# Mutating a minibinder against BTB/POZ domain-containing adapter for CUL3-mediated RhoA degradation protein 3

An arginine, charged amid isoleucines and prolines, marked the binding site on the target, BTB/POZ domain-containing adapter for CUL3-mediated RhoA degradation protein 3. All structures and binding effects described here were computed, not measured.

Target sequence: MSGDQKTLIKGHSSQYVKLNVGGRLYYTTIGTLTKHNDTMLSAMFSGRMEVLTDSEGWILIDRCGKFFGTILNYLRDGSVPLPESHREIAELLAEAKYYCITELAMSCERALVAHQEPKPICRIPLITSQKEEQMLISSSSKPAVILVVQRQNNKYSYTNNSDDNLLKNIELFDKLSLRFNERILFIKDVIGPSEICCWSFYGHGKKVAEVCCTSIVYATDRKHTKVEFPEARIYEETLQVLLYENRNAPDQELLQATSSVRNPSGGGSSSGASGAGSSGMHQYTSDEEEERTGLARLRSNKRNNPT

Starting binder: GELSLTIRILRDEDGNKYAVRFTVNGVSNSITWSEFERILKDPEIRLPLRVGDRTLILASERKLGVPTLVVTEQ

Computed backbone of the complex, before any changes:
């Protein structure tokens, strides 16, 4: 193409560039393209490598563009859902190899091997102790949701509604587990002696919320424990735990915006929500700066115009 | 539609586990607790369990030394 020229591209991480990948047009930032130093894209957009541009300023990449959006999302988020079909995974693998995105290529290779076996509906770790629970939570990069089914010592405090409540909690847990299994570590305690459900929510290895399916009902001169199913609260806490999806500390502005949900009004959260104290001010987060990503950037980038 | 799967451990009045119930879209089937334990202890076991018109394959794997129930549909 006689109108094309080789140039060196370098700029601020917030600067947008125009890419034409096999006829598909993409518009993204230099920061996204250079986020992982070991990639060919980092070389192309950090001034280390000449790239072809056309007369309109489009950077020309002679590759299939079908999965380049997936490549960009991988660079942004550090992970990405793979296509479902064997052929599409193989196509994505070819692109991941071309751009030298080693971890994505390894994920595709593992998926091609696993594609010969049926895809699991669910995976549920079955803990037998608090030590196993803490080991799973601390070793995982994912936030965690734990359902513990516990019976109080007083058997006569329960009504016939306890079995219905247990079923509702199990159904919700299994539904959320199917929906979020790639983003949240779901743990069910199968060993406990149980009829009351308690949900614990962990971000970065620390408990950030707890929802127990009981309430205290005050009659005239007595209090009673009532079994409840606060489904909306459980769902909200499940969504909120996604603020901890990466190893980065959550954005302090975002934590403050959700603090009223995490710390119920009327007295603070000294009960079971002591981990929610981390939702307050974390004065300094510079040691986690390089991994601070995702949710806050996604929210602030809502005004960026897509191409 | 959407797949609904529920897995419930059944206990007697003394709190002893006796079965595990699998419910798929409102239809249930169960295995004994001892058979469930065998699946968790041996990652080579593949147990078919018919639940209505569907067949589940029950297996296990170890994740950081913790047994993990793995359920697939045949």
């Amino acid at each position: 193409m006689s109108g094309d020229q080789k140039t060196l591209i370098k700029g601020h991480s917030s600067q947008y560039v125009k890419l034409n990948v096999g006829g598909r047009l993409y518009y993204t930032t230099i920061g996204t393209l250079t986020k992982h130093n070991d990639t060919m894209l980092s070389a192309m957009f950090s001034g280390r490598m000449e790239v072809l541009t056309d007369s309109e300023g489009w950077i020309l990449i002679d590759r299939c563009g079908k999965f380049f959006g997936t490549i960009l999302n991988y660079l942004r988020d550090g992970s990405v859902p793979l296509p479902e079909s064997h052929r599409e995974i193989a196509e994505l693998l070819a692109e991941a190899k071309y751009y030298c995105i080693t971890e994505l290529a390894m994920s595709c290779e593992r998926a091609l091997v696993a594609h010969q076996e049926p895809k699991p509906i669910c995976r549920i770790p079955l803990i037998t102790s608090q030590k196993e629970e803490q080991m799973l939570i601390s070793s995982s990069s994912k936030p965690a949701v734990i359902l513990v089914v516990q019976r109080q010592n007083n058997k006569y405090s329960y009504t016939n509604n306890s079995d219905d409540n247990l079923l509702k909690n199990i159904e919700l847990f299994d539904k959320l587990s199917l929906r979020f299994n790639e983003r949240i570590l779901f743990i069910k305690d199968v060993i406990g002696p149980s009829e009351i459900c308690c949900w614990s929510f962990y971000g970065h290895g620390k408990k950030v919320a707890e929802v127990c399916c009981t309430s205290i009902v005050y009659a005239t001169d007595r209090k009673h424990t009532k079994v409840e199913f606060p489904e909306a609260r459980i769902y909200e806490e499940t969504l909120q735990v996604l603020l901890y999806e990466n190893r980065n500390a959550p954005d302090q502005e975002l934590l403050q915006a959700t603090s009223s949900v995490r710390n119920p009004s009327g007295g603070g959260s000294s009960s079971g929500a002591s981990g929610a104290g981390s939702s307050g001010m974390h004065q300094y987060t510079s040691d986690e700066e390089e991994e601070r990503t995702g949710l806050a950037r996604l929210r602030s980038n809502k005004r960026n115009n897509p191409t | 539609g959407e797949l609904s799967l529920t897995i419930r451990i059944l206990r007697d009045e003394d709190g002893n586990k006796y079965a595990v119930r699998f419910t798929v879209n409102g239809v249930s089937n169960s295995i004994t607790w001892s058979e469930f334990e065998r699946i968790l202890k041996d990652p080579e076991i593949r147990l078919p369990l018919r639940v209505g018109d569907r067949t589940l394959i029950l297996a296990s794997e170890r994740k950081l030394g913790v047994p993990t129930l793995v359920v697939t549909e045949q």

Binder strand 6 paired its backbone with target I121 through L126, while binder E61 formed a salt bridge with that arginine, R123. Binder strand 1 lay against target I170, D174 and V190. Throughout, residues numbered up to 74 are the binder's, and higher numbers are the target's.

## Step 1: I to F at position 9, K to L at position 17

Introduced together, these mutations greatly improved predicted affinity, and the variant became the incumbent, the best design so far. On strand 1, F9 kept isoleucine's contact with V190 and also reached L126. Loop residue 17 only grazed the target before and after. The larger ring plausibly filled a nonpolar gap, although neither mutation was tested alone.

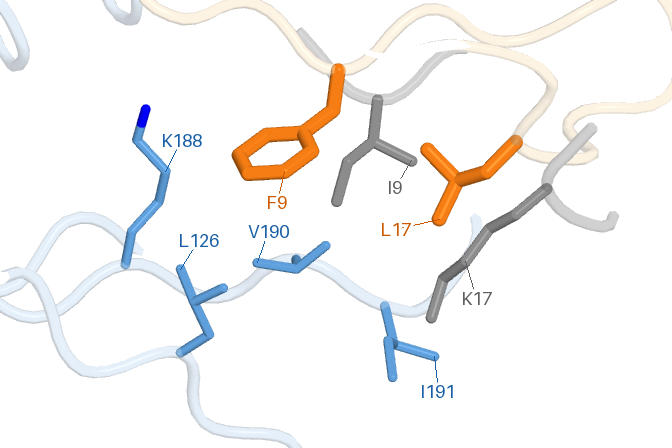
I to F at position 9 and K to L at position 17 (old gray, new orange), with target L126, V190 and I191 in blue. Dashes in these pictures mark polar contacts in a single prediction; a bond that most other predictions lack is treated as absent in the text.

## Step 2: I to K at position 7, F to I at position 9, L to V at position 69, V to M at position 71

The verdict was likely much worse binding. I7, L69 and V71 had all made backbone hydrogen bonds to the target, and the variant could not be placed reliably. Their side chains may have helped hold both strands in register.

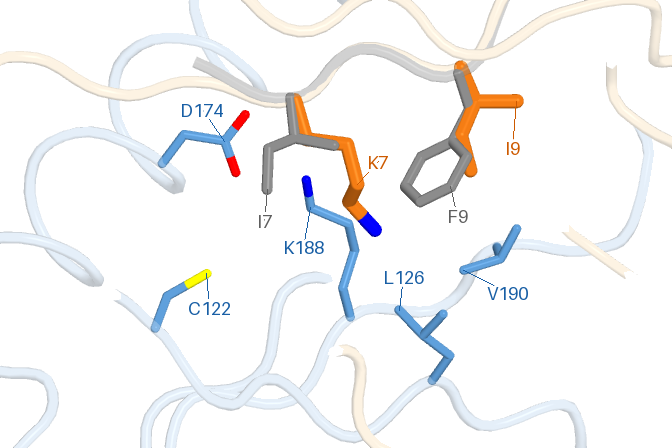
I to K at position 7 and F to I at position 9, laid onto the earlier pose near target L126, D174 and K188.

## Step 3: T to K at position 6, L to I at position 17

With this pair, the binder likely ranked far below the incumbent. T6 had rested against E171, whereas lysine merely brushed E171 and R297; residue 17 stayed marginal. The binder shifted, losing the I7 hydrogen bond to D174 and the F9 contact with L126. A long side chain perhaps fitted poorly here, despite the nearby opposite charge.

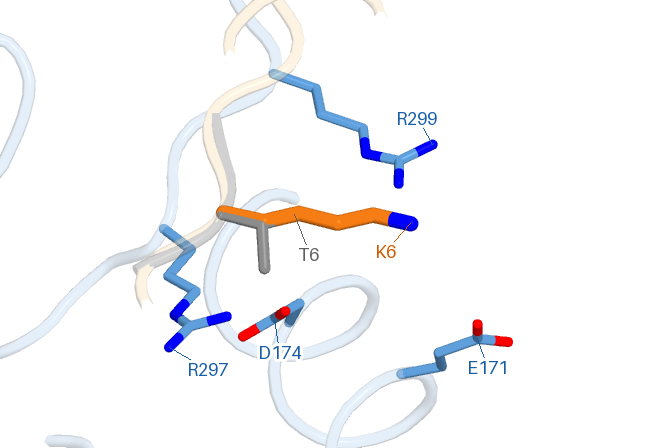
T to K at position 6 near target E171, D174 and R297, with the old binder laid onto the new pose.

## Step 4: I to K at position 7, F to I at position 9, L to F at position 56, T to W at position 68

There was reason to expect far weaker binding. W68 additionally reached L136 and L185, and F56 settled against I121. However, K7 traded backbone bonds to D174 and K188 for contact with I124 and a salt bridge to D287, and I9 disengaged. The shifted binder also lost the R11 bond to V190, suggesting that added packing could not replace strand 1's anchoring.

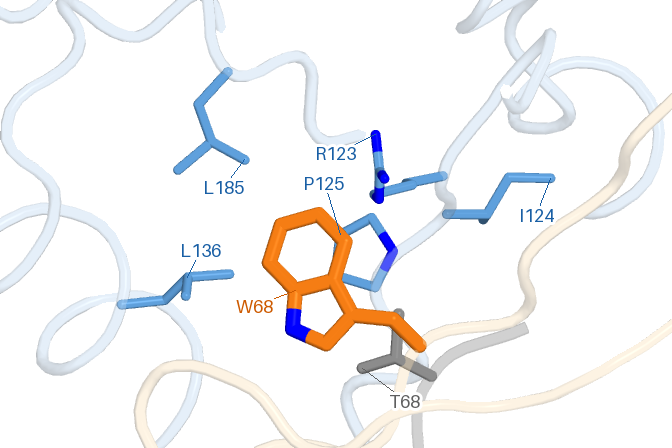
T to W at position 68 near target R123, L136 and L185, with the old binder laid onto the new pose.

## Step 5: I to A at position 7, V to M at position 66, L to R at position 69, V to E at position 70

The binder ended up with much poorer predicted binding and no dependable placement. V66 had contacted E132 and L136, V70 had met P120, and L69 had paired with I124. Two charges in this largely nonpolar strand may have disrupted pairing.

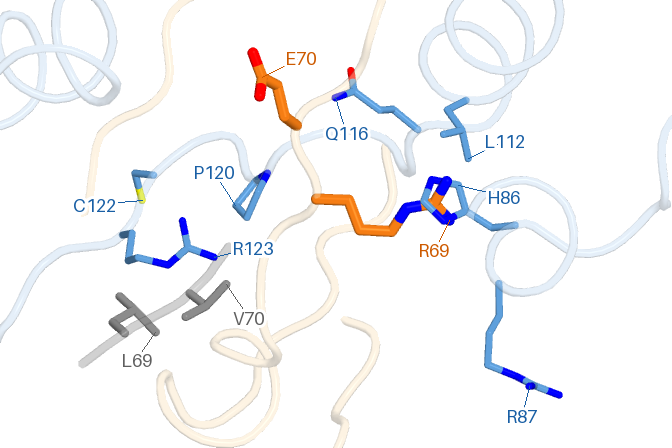
L to R at position 69 and V to E at position 70, laid onto the earlier pose near target P120, C122 and R123.

## Step 6: F to K at position 36, V to S at position 71

These mutations compromised predicted affinity. On helix 1, K36 retained contact with L126 and added hydrogen bonds to L126 and T128 and a salt bridge to E132. S71 hydrogen-bonded to I121 and C122 but lost valine's packing against C122. The binder sat differently, and the polar gains perhaps failed to repay the cost of shedding water.

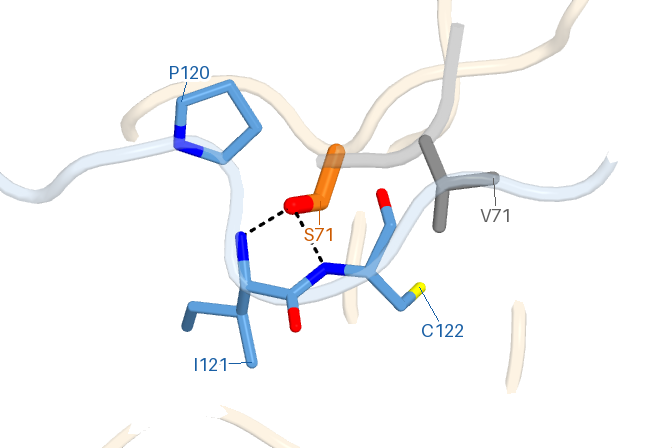
V to S at position 71 near target I121 and C122, with the old binder laid onto the new pose.

## Step 7: F to L at position 36, V to K at position 66, L to I at position 69, V to Y at position 71

In short, binding was likely far worse, and no trustworthy complex emerged. F36 had covered L126, while the other three residues lined strand 6. A charge beside L136 or a bulky ring beside C122 could have been responsible.

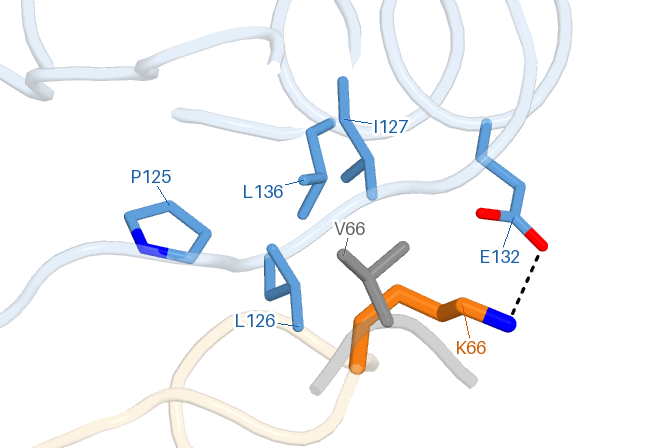
V to K at position 66 near target I127, E132 and L136.

## Step 8: E to D at position 61, K to Q at position 63, V to I at positions 66 and 71

This variant likely ranked alongside the incumbent, which was retained. D61 preserved the R123 salt bridge, Q63 still met L136, and both isoleucines kept the valines' contacts. Conservative changes appeared tolerable, even though F9 lost touch with L126.

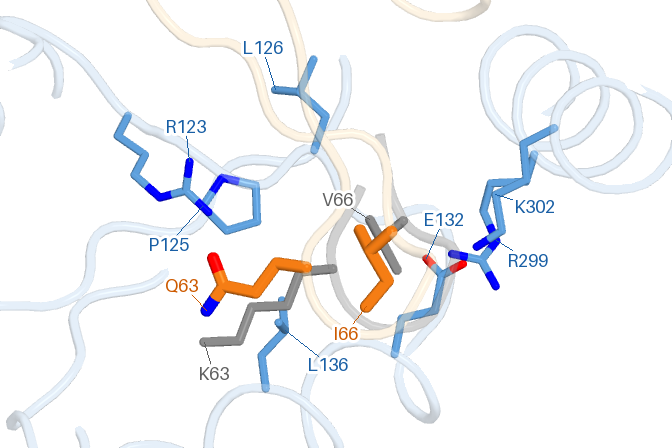
V to I at position 66 and K to Q at position 63 near target E132 and L136, with the old binder laid onto the new pose.

## Step 9: F to I at position 9, L to G at position 64, T to I at position 68, L to F at position 69

Much weaker binding was expected from this set. It removed the F9 ring and the loop leucine that had touched M135, and enlarged two strand 6 residues. Without a reliable pose, contacts could not identify the cause.

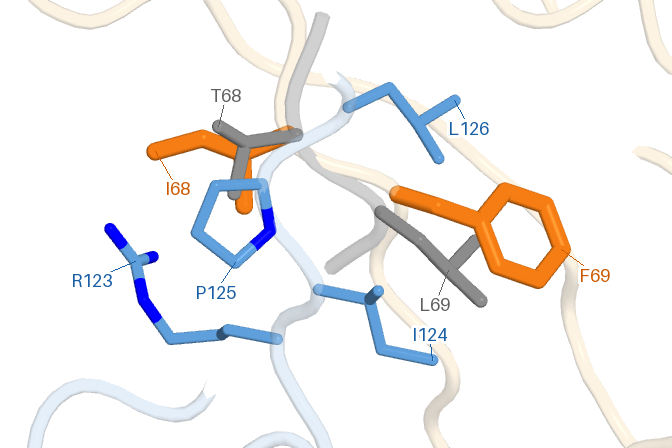
T to I at position 68 and L to F at position 69 near target R123 through L126.

## Step 10: R to M at position 8, P to L at position 67

The binder came out far worse in predicted binding, with its placement uncertain. R8 had only skimmed L167, whereas the P67 backbone had bonded to L126. Proline's rigidity may have shaped strand 6, though its role was not isolated.

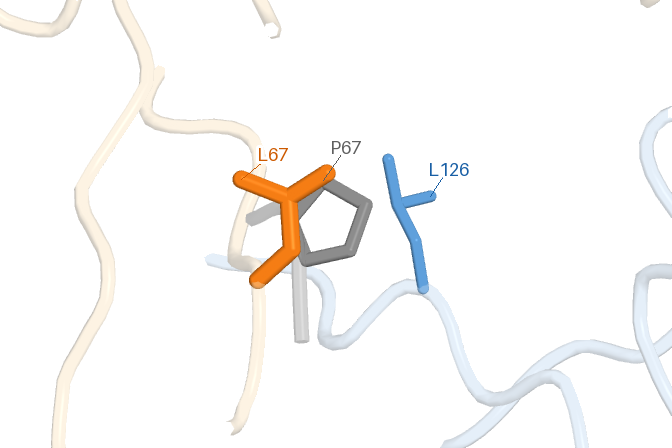
P to L at position 67 beside target L126.

## Step 11: R to A at position 8, L to F at position 40, K to R at position 63, V to A at position 66

Together, these mutations severely compromised modelled affinity. R63 left L136 and approached the like charges of R123 and K142, while the smaller A66 lost E132. A8 remained peripheral, and F40 still met L126. Repulsion and thinner packing were plausible causes.

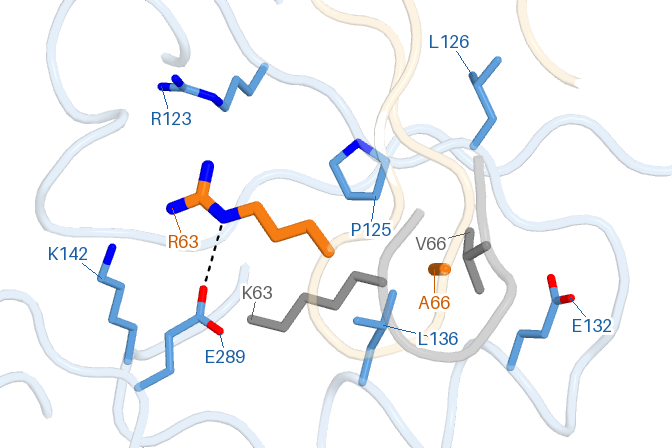
V to A at position 66 and K to R at position 63 near target R123, E132, L136 and K142.

## Step 12: K to D at position 41, E to D at position 61, T to V at position 68, E to L at position 73

The result was likely better binding, and all four mutations were carried forward. Their partners were unchanged: D61 paired with R123, V68 lay against R123 through P125, L73 met I121, and D41 made no lasting contact. L3 slipped from I121. Contacts alone did not explain the gain, although valine and leucine may have better suited their nonpolar surroundings.

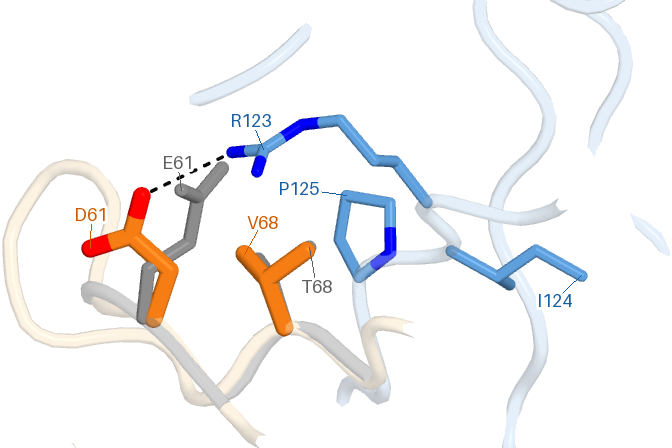
T to V at position 68 and E to D at position 61 near target R123, I124 and P125.

## Step 13: L to T at position 3, F to Y at position 9, F to A at position 36, L to Y at position 73

This design likely fell far below the incumbent and had no credible pose. F9 and F36 had both contacted L126, and L73 had covered I121. Removing one ring and adding a hydroxyl to the other may have spoiled the L126 cluster.

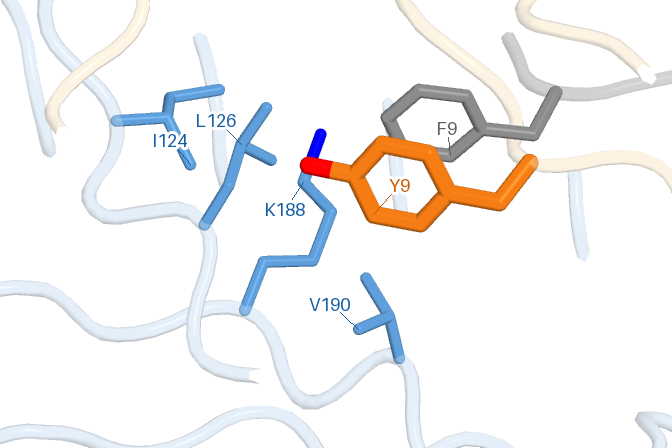
F to Y at position 9 near target L126, K188 and V190.

## Step 14: R to L at position 8, S to E at position 28, E to Q at position 37, K to M at position 63

There were grounds to expect stronger binding, and this variant became the incumbent. L8 packed against L167 and I170, which arginine had only grazed. On strand 5, M63 kept L136 and added L185. Residues 28 and 37 stayed off the interface, so exchanging two positive charges for nonpolar packing was the likelier explanation.

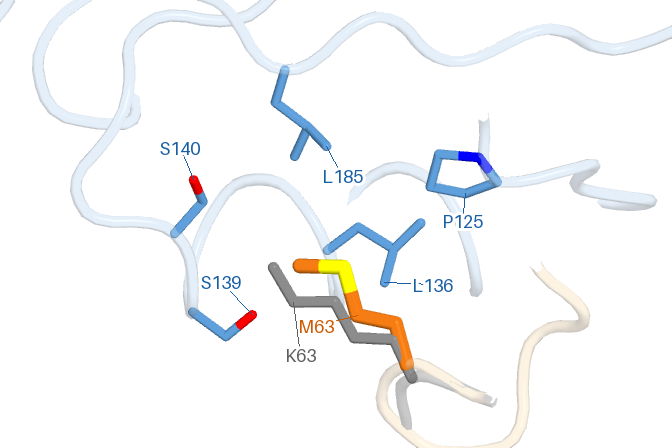
K to M at position 63 near target P125, L136 and L185.

## Step 15: V to I at positions 66 and 71

The binder was predicted to end up binding about as well as before, and the pair was not kept. I66 retained E132 and L136 but lost I127, while I71 preserved the contacts with I121 and C122. The extra carbons seemed to fit without benefit.

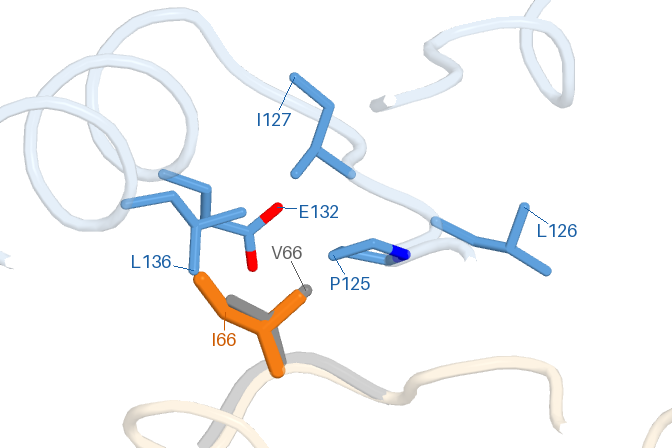
V to I at position 66 near target I127, E132 and L136, with the old binder laid onto the new pose.

## What the target wanted

The best design combined steps 1, 12 and 14, and was predicted to bind far better than the start.

Final binder: GELSLTILFLRDEDGNLYAVRFTVNGVENSITWSEFQRILDDPEIRLPLRVGDRTLILASDRMLGVPVLVVTLQ

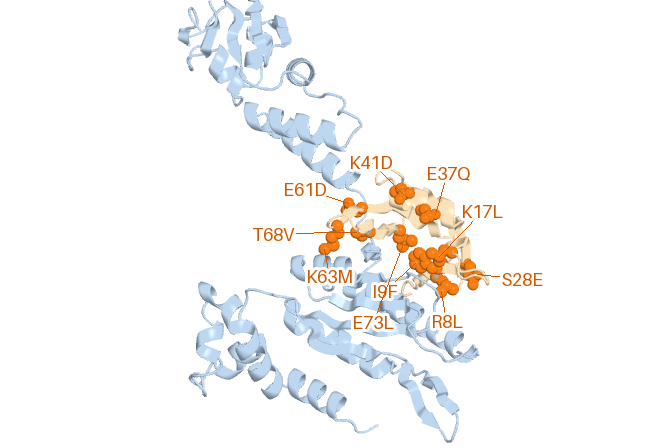
The final complex, with the target pale blue, the binder pale orange and mutated side chains as orange spheres.

The predictions favored a nonpolar strand paired with target I121 through L126, carrying P67, L69, valine at 68 and 70, and valine or isoleucine at 66 and 71. Around it, they favored F9, F36 and L40 against L126, an acid at 61 facing R123, and uncharged, nonpolar side chains at 8, 63 and 73. T6, I7 and R11 anchored strand 1.

They disfavored designs with lysine at 6 or 7, arginine at 63, charged or aromatic residues at 66 through 71, or replacements for F9, F36 or P67. Because mutations always came in groups, each single-position preference remained an inference.